A nanobody against an HxlR family regulator

A glycine lay midway along one helix of the target, leaving a low spot among bulkier neighbors: a histidine, a methionine, a phenylalanine and several glutamates. The target was an HxlR family transcriptional regulator from Bacillota, and the binder was a nanobody. Every structure and outcome here came from a computational model, and none was measured at the bench.

The target's sequence: MKEKCDQYEVCPMVLVQKMLSGKWKILILWYLNYGVLRFNELQKQLPNVSQKVLSRQLQSMEEDGIIHREVYPTVPPRVEYSLTEVGKKLIPILEMMHGFGAEYLESHR

The starting nanobody: QVQLQESGGGLVQAGGSLRLSCAVSGITIENYGIYWYRQAPGKQRELVAIIYRTGLEYYADSAKGRFTISRDNTKNTVYLQMDNLKPEDTAVYYCNADRLIDSYWGQGTQVTVSS

The predicted pose of the binder on its target:
Amino acid sequence: MKEKCDQYEVCPMVLVQKMLSGKWKILILWYLNYGVLRFNELQKQLPNVSQKVLSRQLQSMEEDGIIHREVYPTVPPRVEYSLTEVGKKLIPILEMMHGFGAEYLESHR
Amino acid sequence: QVQLQESGGGLVQAGGSLRLSCAVSGITIENYGIYWYRQAPGKQRELVAIIYRTGLEYYADSAKGRFTISRDNTKNTVYLQMDNLKPEDTAVYYCNADRLIDSYWGQGTQVTVSS
């Protein structure tokens, strides 16, 4: 596929859309802003998400560098998820989205 | 025990200013999103402003350009500076502290703007 010939190889908005595409990714970021979470803790916050879907979305977010997966060598092993420094830069954007949502809900009660 | 206490309301002429305070005890406001709402008699509650944990401020359309939300973490207090007040701003104003797992409300302070 031929890339764009302007100042960027990929349109920044196309990149961001891809990074946030996924039913749960925005909510995963939102919940990780409140602290480090294990897989089961995330799954409990995301009603009806399958383990397979959640695992796939977490892997994608790790590959994009917006979350960090840490494995502790306990018995059994403990796996934790947190925001990276790059992922934290998305939080003010999500706060603006939340504010829009809050205002929308109040206006359409 | 968590308490949110609004103050600074009162009667003011149109075009005037008021500064509302929400003094908070029992929690650390830095860990919460802090909201101002208002409700006039016979009307539904409406959002006025939010200050998020990051310090980002969000304003509803009715408040933009006239109201400013702020916080003083050393006093554990949130403010709503209201300028160029209009009779339509007449309402009881409430502060709310919220962070996913818990939410706390103040009792409200009356603001009355006369023409």

Numbering ran sequentially along each chain, with no antibody scheme. That glycine was the target's G99. The nanobody's CDR2 lay along its helix, framework residues met the target's A102, E103 and E106, and CDR3 reached Y31 and Y34 on another helix. All substitutions were in the nanobody, and each variant was compared with the baseline, the best design up to that point.

We begin in CDR2, with Y to V at position 52, T to N at 54 and L to A at 56. Y52 had rested against the target's E95 and H98, hydrogen bonding to H98 and the backbone of E95 and G99. T54 had bonded to E95, and L56 had leaned on P92 and M96. Predicted binding was far weaker. The model could not place this variant reliably, perhaps because valine and alanine left too much of the helix uncovered.

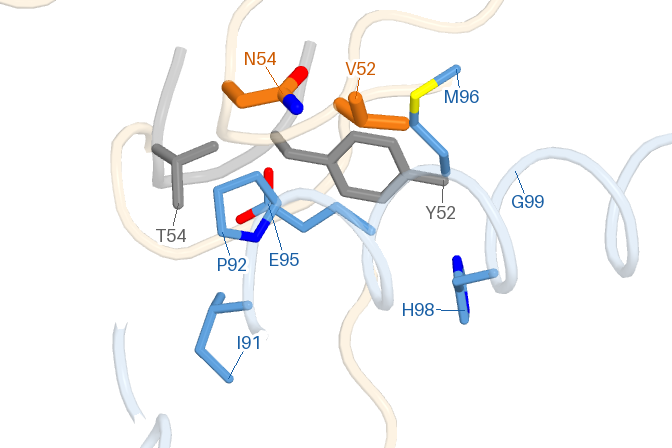
Y to V at 52 and T to N at 54 near the target's E95, H98 and G99, with old side chains gray, new ones orange and target residues blue. In every panel, a dashed line is a polar contact in that particular model; the text goes by what most predictions agree on, which may be fewer bonds.

The next variant had Y to K at position 35, T to I at 54 and R to K at 99. The old residues had touched the target's H98, E95 and Y34, respectively. By the model, it was much less likely to bind. No dependable pose emerged. Isoleucine lacks threonine's hydroxyl, and lysine offers histidine no ring to rest against, so either may have contributed.

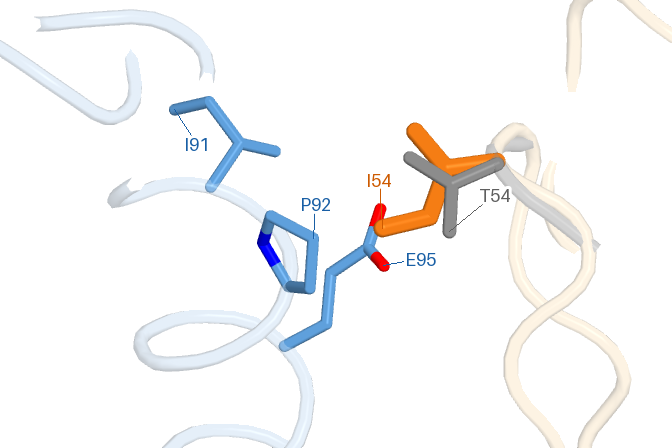
T to I at 54, laid onto the earlier pose, near the target's P92 and E95.

Then came Y to R at position 52, Y to A at 58 and R to Y at 99. Y52 had sat by the target's G99 and R99 against its Y34, while Y58 had covered M96, G99 and F100 and hydrogen bonded to E103. Together these were predicted to destabilize the complex severely. The pose became uncertain, plausibly because both rings flanking the glycine were gone.

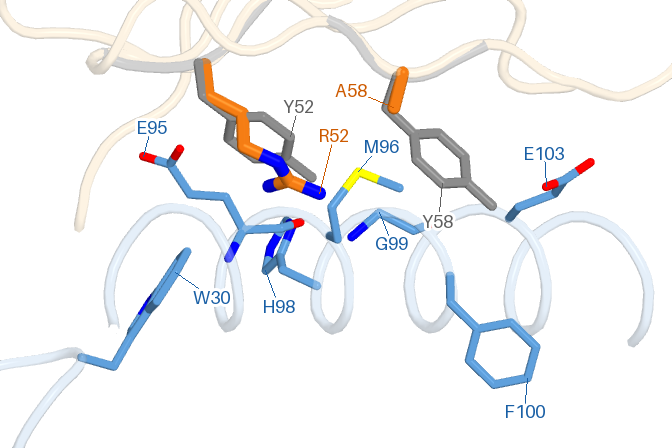
Y to R at 52 and Y to A at 58, laid onto the earlier pose, around the target's H98, G99 and E103.

Another variant combined Y to R at position 35, Y to E at 59 and L to E at 100. Y35 had met the target's H98, Y59 had grazed E103, and L100 had nestled against Y31 and Y34. Predicted binding was weaker. With no trustworthy pose, we can only suspect that a charged glutamate suited those aromatic rings poorly.

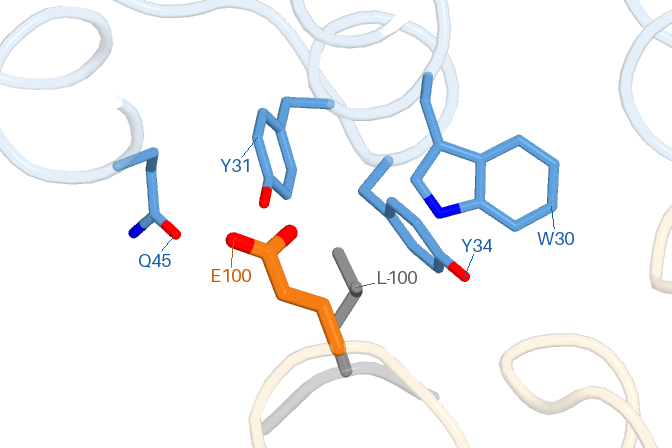
L to E at 100 beside the target's W30, Y31 and Y34.

Y to H at position 35 came with I to H at 50 and Y to K at 52. Both tyrosines had contacted the target's H98, and I50 had brushed G99 and A102. The set was predicted to diminish binding sharply. The model settled on no clear arrangement; a flexible lysine probably could not reproduce the flat face and hydroxyl of Y52.

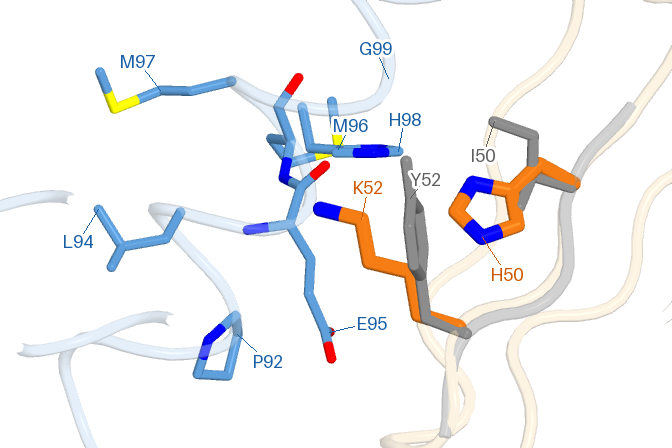
Y to K at 52 and I to H at 50, laid onto the earlier pose, near the target's E95, H98 and G99.

Next were L to N at position 56, R to F at 99 and I to R at 101. L56 had lain against the target's P92 and M96, R99 had lain against Y34, and I101 had lacked a lasting partner. This variant was more likely to bind, by the model, and became the baseline with all three substitutions. N56 now hydrogen bonded to the backbone of P92, F99 kept the contact with Y34, and R101 just reached Q45. An amide can satisfy an exposed backbone carbonyl as leucine cannot, which may have helped, though the substitutions were not tested apart.

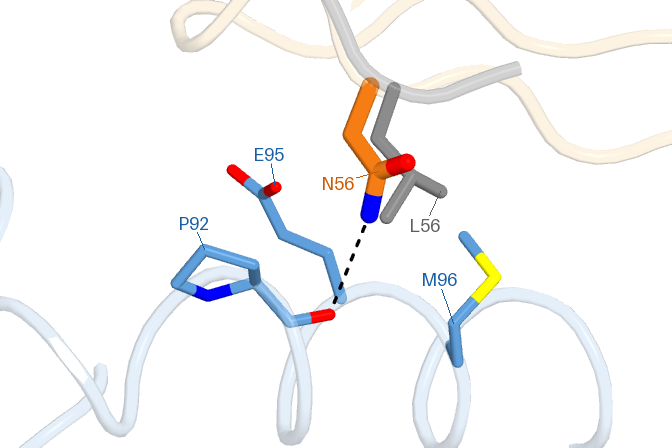
L to N at 56 beside the target's P92, E95 and M96.

On that baseline came Y to N at position 52, R to K at 53 and N to V at 56. Y52 now touched the target's W30 as well as its earlier partners. R53 had bonded to the backbone of N33 and lain along Y34, and N56 had bonded to P92. Predicted binding fell steeply. No convincing pose remained, perhaps because so much of the loop's hydrogen bonding was disturbed at once.

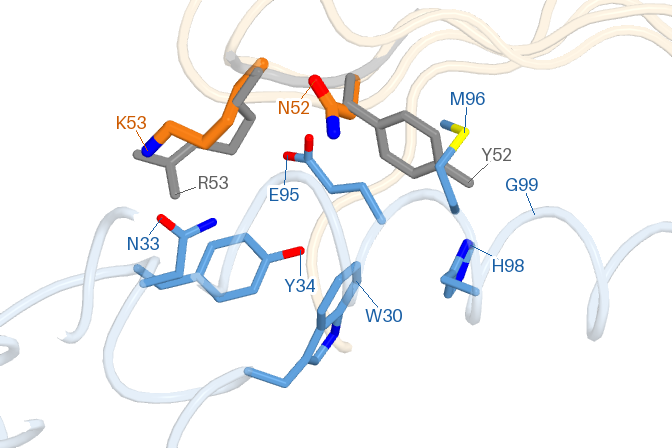
Y to N at 52 and R to K at 53, laid onto the earlier pose, near the target's N33, Y34 and H98.

The following variant carried Y to F at position 35, Y to G at 59 and F to D at 99. In the baseline, Y35 both touched and hydrogen bonded to the target's H98, Y59 had no persistent contact, and F99 lay on Y34. The combination was predicted to boost binding, and all three substitutions entered the baseline. F35 still rested on H98, D99 still met Y34, and G59 had no steady partner. The hydroxyl at 35 thus seemed dispensable, but these contacts did not explain the gain.

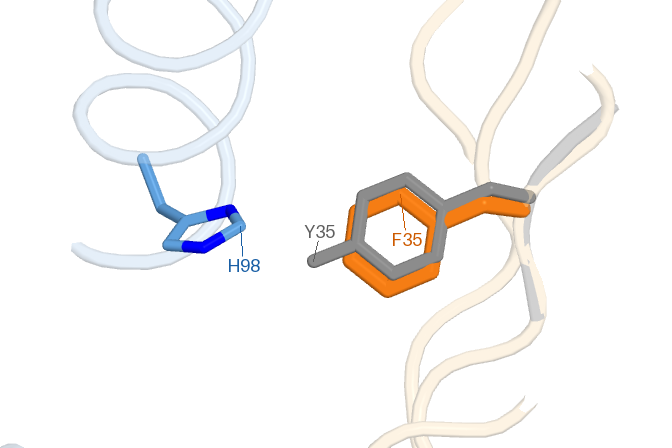
Y to F at 35 beside the target's H98.

From there, F to H at position 35 was joined by I to L at 50 and Y to S at 52. F35 had contacted the target's H98, I50 had skimmed H98, G99 and A102, and Y52 had bonded to the helix. The model judged this variant far less likely to bind. It found no reliable placement. Serine keeps a hydroxyl, but is presumably too short to put it where tyrosine did.

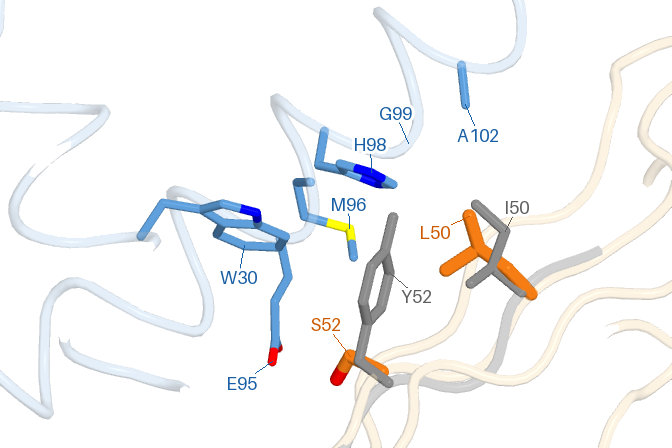
Y to S at 52 and I to L at 50, laid onto the earlier pose, near the target's H98, G99 and A102.

Now take Y to W at position 52, R to Q at 53 and N to G at 56. Y52 had bonded to the target's E95, H98 and G99, R53 to N33, and N56 to both P92 and E95. Predicted binding was much weaker. Here there was a pose to inspect: W52 lay against W30, E95, H98 and G99, Q53 touched Y34, and G56 only grazed E95, but none kept its hydrogen bonds. Elsewhere, the nanobody's L47, T54 and Y58 lost their close fit against E106, E95 and F100, respectively. Aromatic bulk apparently could not make up for the missing polar contacts.

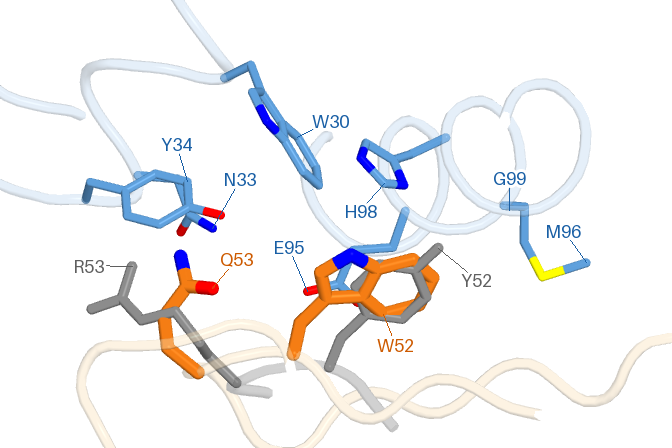
Y to W at 52 and R to Q at 53 among the target's W30, Y34, E95 and H98.

Y to P at position 52 was paired with D to N at 99 and L to I at 100. Y52 had reached the target's helix backbone, D99 had touched Y34, and L100 had fitted against W30, Y31 and Y34. A large destabilization of the complex was predicted. The pose was unresolved. Proline, which cannot donate a hydrogen bond and constrains the loop, was the likeliest suspect beside two milder changes.

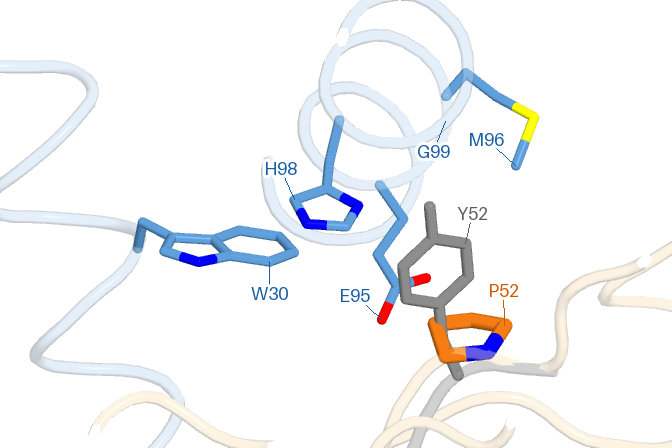
Y to P at 52, laid onto the earlier pose, near the target's W30, E95 and H98.

Then we had N to L at position 56, D to F at 99 and R to M at 101. N56 had bonded to the target's P92 and E95, D99 had met Y34, and R101 had held no regular contact. These were predicted to diminish binding greatly. L56 lay on E95 and M96 without hydrogen bonds, F99 touched Y34, M101 found no partner, and the framework's R45 came against the target's like-charged R109. Since F99 had been part of an earlier gain, losing the amide at 56 was a plausible cause, though not an isolated one.

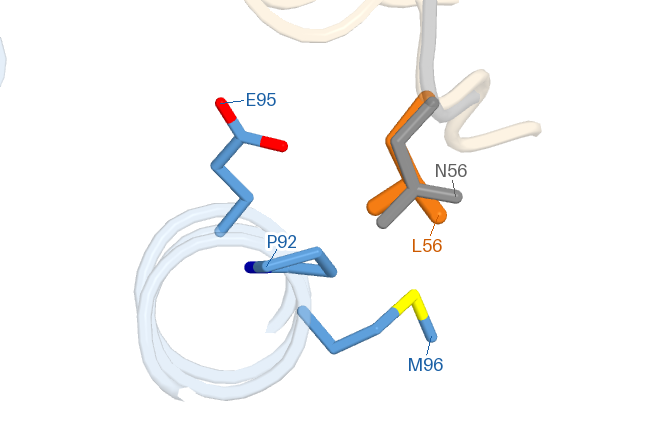
N to L at 56 beside the target's P92, E95 and M96.

Another set was R to N at position 53, N to T at 56 and D to Y at 99. R53 had engaged the target's N33 backbone and Y34, N56 had engaged P92 and E95, and D99 had touched Y34. The variant was less likely to bind, by the model. N53 bonded to N33 but left Y34, T56 bonded to E95 but not P92, and Y99 stayed on Y34. Shorter polar side chains seemed to preserve only part of the network.

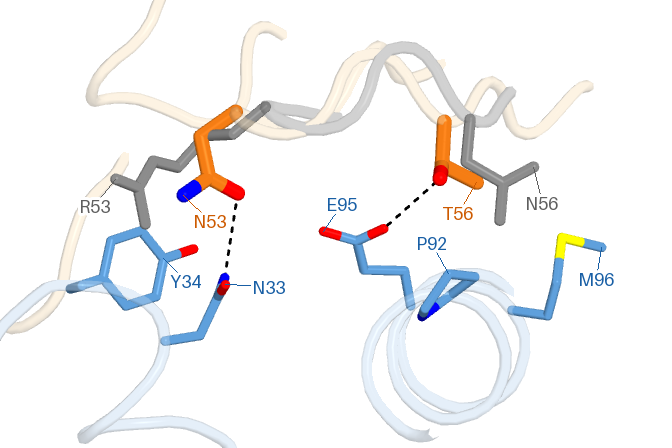
N to T at 56 and R to N at 53 near the target's N33, Y34, P92 and E95.

Y to H at position 52 came with N to Y at 56 and L to F at 100. Y52 and N56 had bonded to the target's helix around E95, and L100 had met W30, Y31 and Y34. Predicted binding dropped a long way. No credible pose was found; histidine may have fallen short of tyrosine's reach, and the larger rings may have crowded their sites.

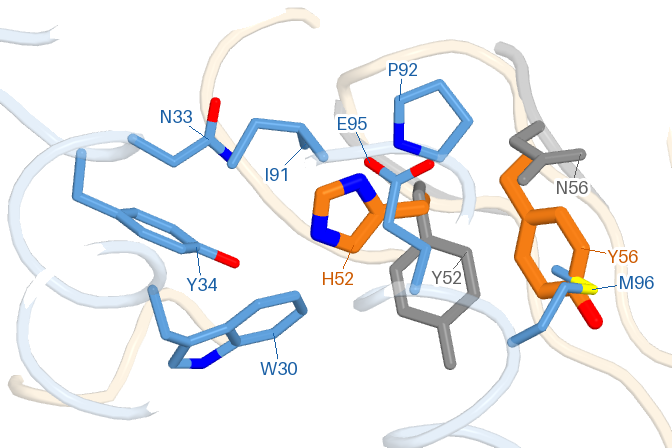
Y to H at 52 and N to Y at 56, laid onto the earlier pose, near the target's W30, P92 and E95.

Next came N to L at position 31, T to D at 54 and Y to R at 58. N31 had brushed the target's Y34, T54 had bonded to E95, and Y58 had spanned M96 to E103. The model rated binding much less likely. Its placement was uncertain, but aspartate would probably repel E95, and arginine might cover M96 and F100 poorly.

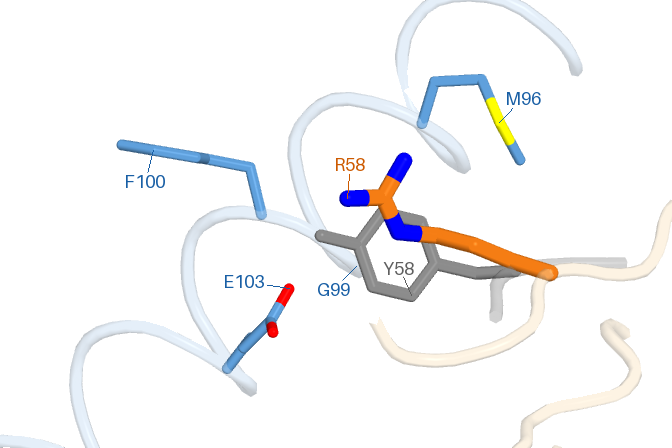
Y to R at 58, laid onto the earlier pose, near the target's M96, F100 and E103.

Consider also N to D at position 31, E to D at 57 and Y to D at 58. N31 and E57 had lightly touched the target's Y34 and M96, respectively, while Y58 had lain over G99. This was predicted to destabilize the complex greatly. No firm pose resulted, possibly because D58 abandoned a nonpolar patch and brought negative charge toward E103.

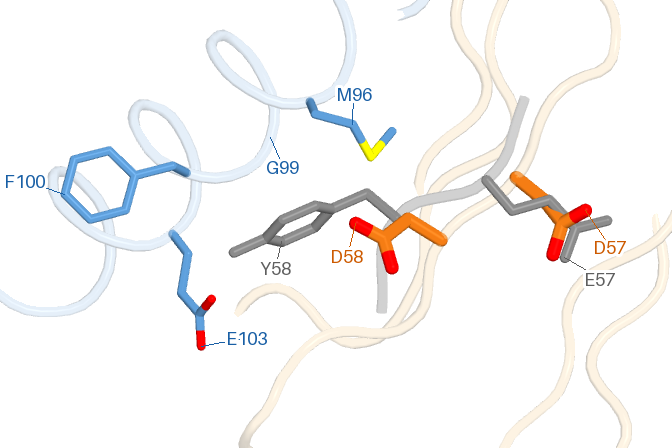
Y to D at 58 and E to D at 57, laid onto the earlier pose, near the target's M96, G99 and E103.

The best design overall was therefore the baseline carrying F35, N56, G59, D99 and R101. Its predicted binding was far stronger than the start's, with moderate confidence in the modelled interface.

Its sequence: QVQLQESGGGLVQAGGSLRLSCAVSGITIENYGIFWYRQAPGKQRELVAIIYRTGNEYGADSAKGRFTISRDNTKNTVYLQMDNLKPEDTAVYYCNADDLRDSYWGQGTQVTVSS

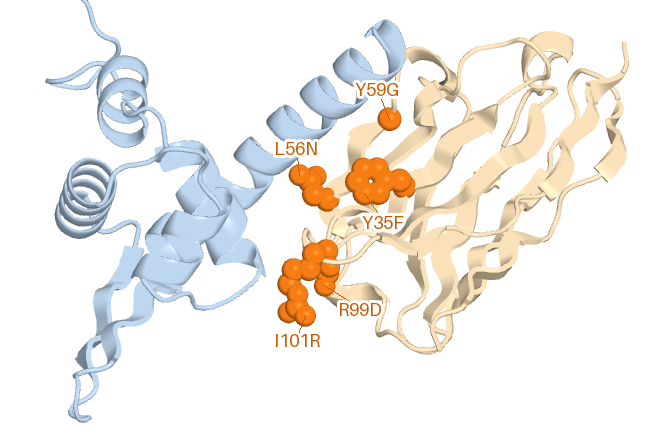
The final complex, with the target pale blue, the nanobody pale orange and side chains that differ from the start as orange spheres.

So what did this target want? With the caution that substitutions always came in groups, the predictions favored tyrosines at nanobody positions 52 and 58, on either side of the target's G99, each supplying a ring for contact and a hydroxyl for hydrogen bonding. Every variant replacing either had much weaker predicted binding. Around them, the predictions favored arginine at 53 for the target's N33 and Y34, threonine at 54 for E95, and asparagine at 56 for E95 and the P92 backbone. Phenylalanine or tyrosine at 35 suited H98, and leucine at 100 suited W30, Y31 and Y34. Position 99 met Y34 with quite different side chains, and the framework contacts, including the salt bridge from R45 to the target's E106, went untested. The predictions argued against stripping hydrogen bonding groups from CDR2, putting charges at 35 or 100, and placing acids at 54 or 58, where they would face the target's glutamates.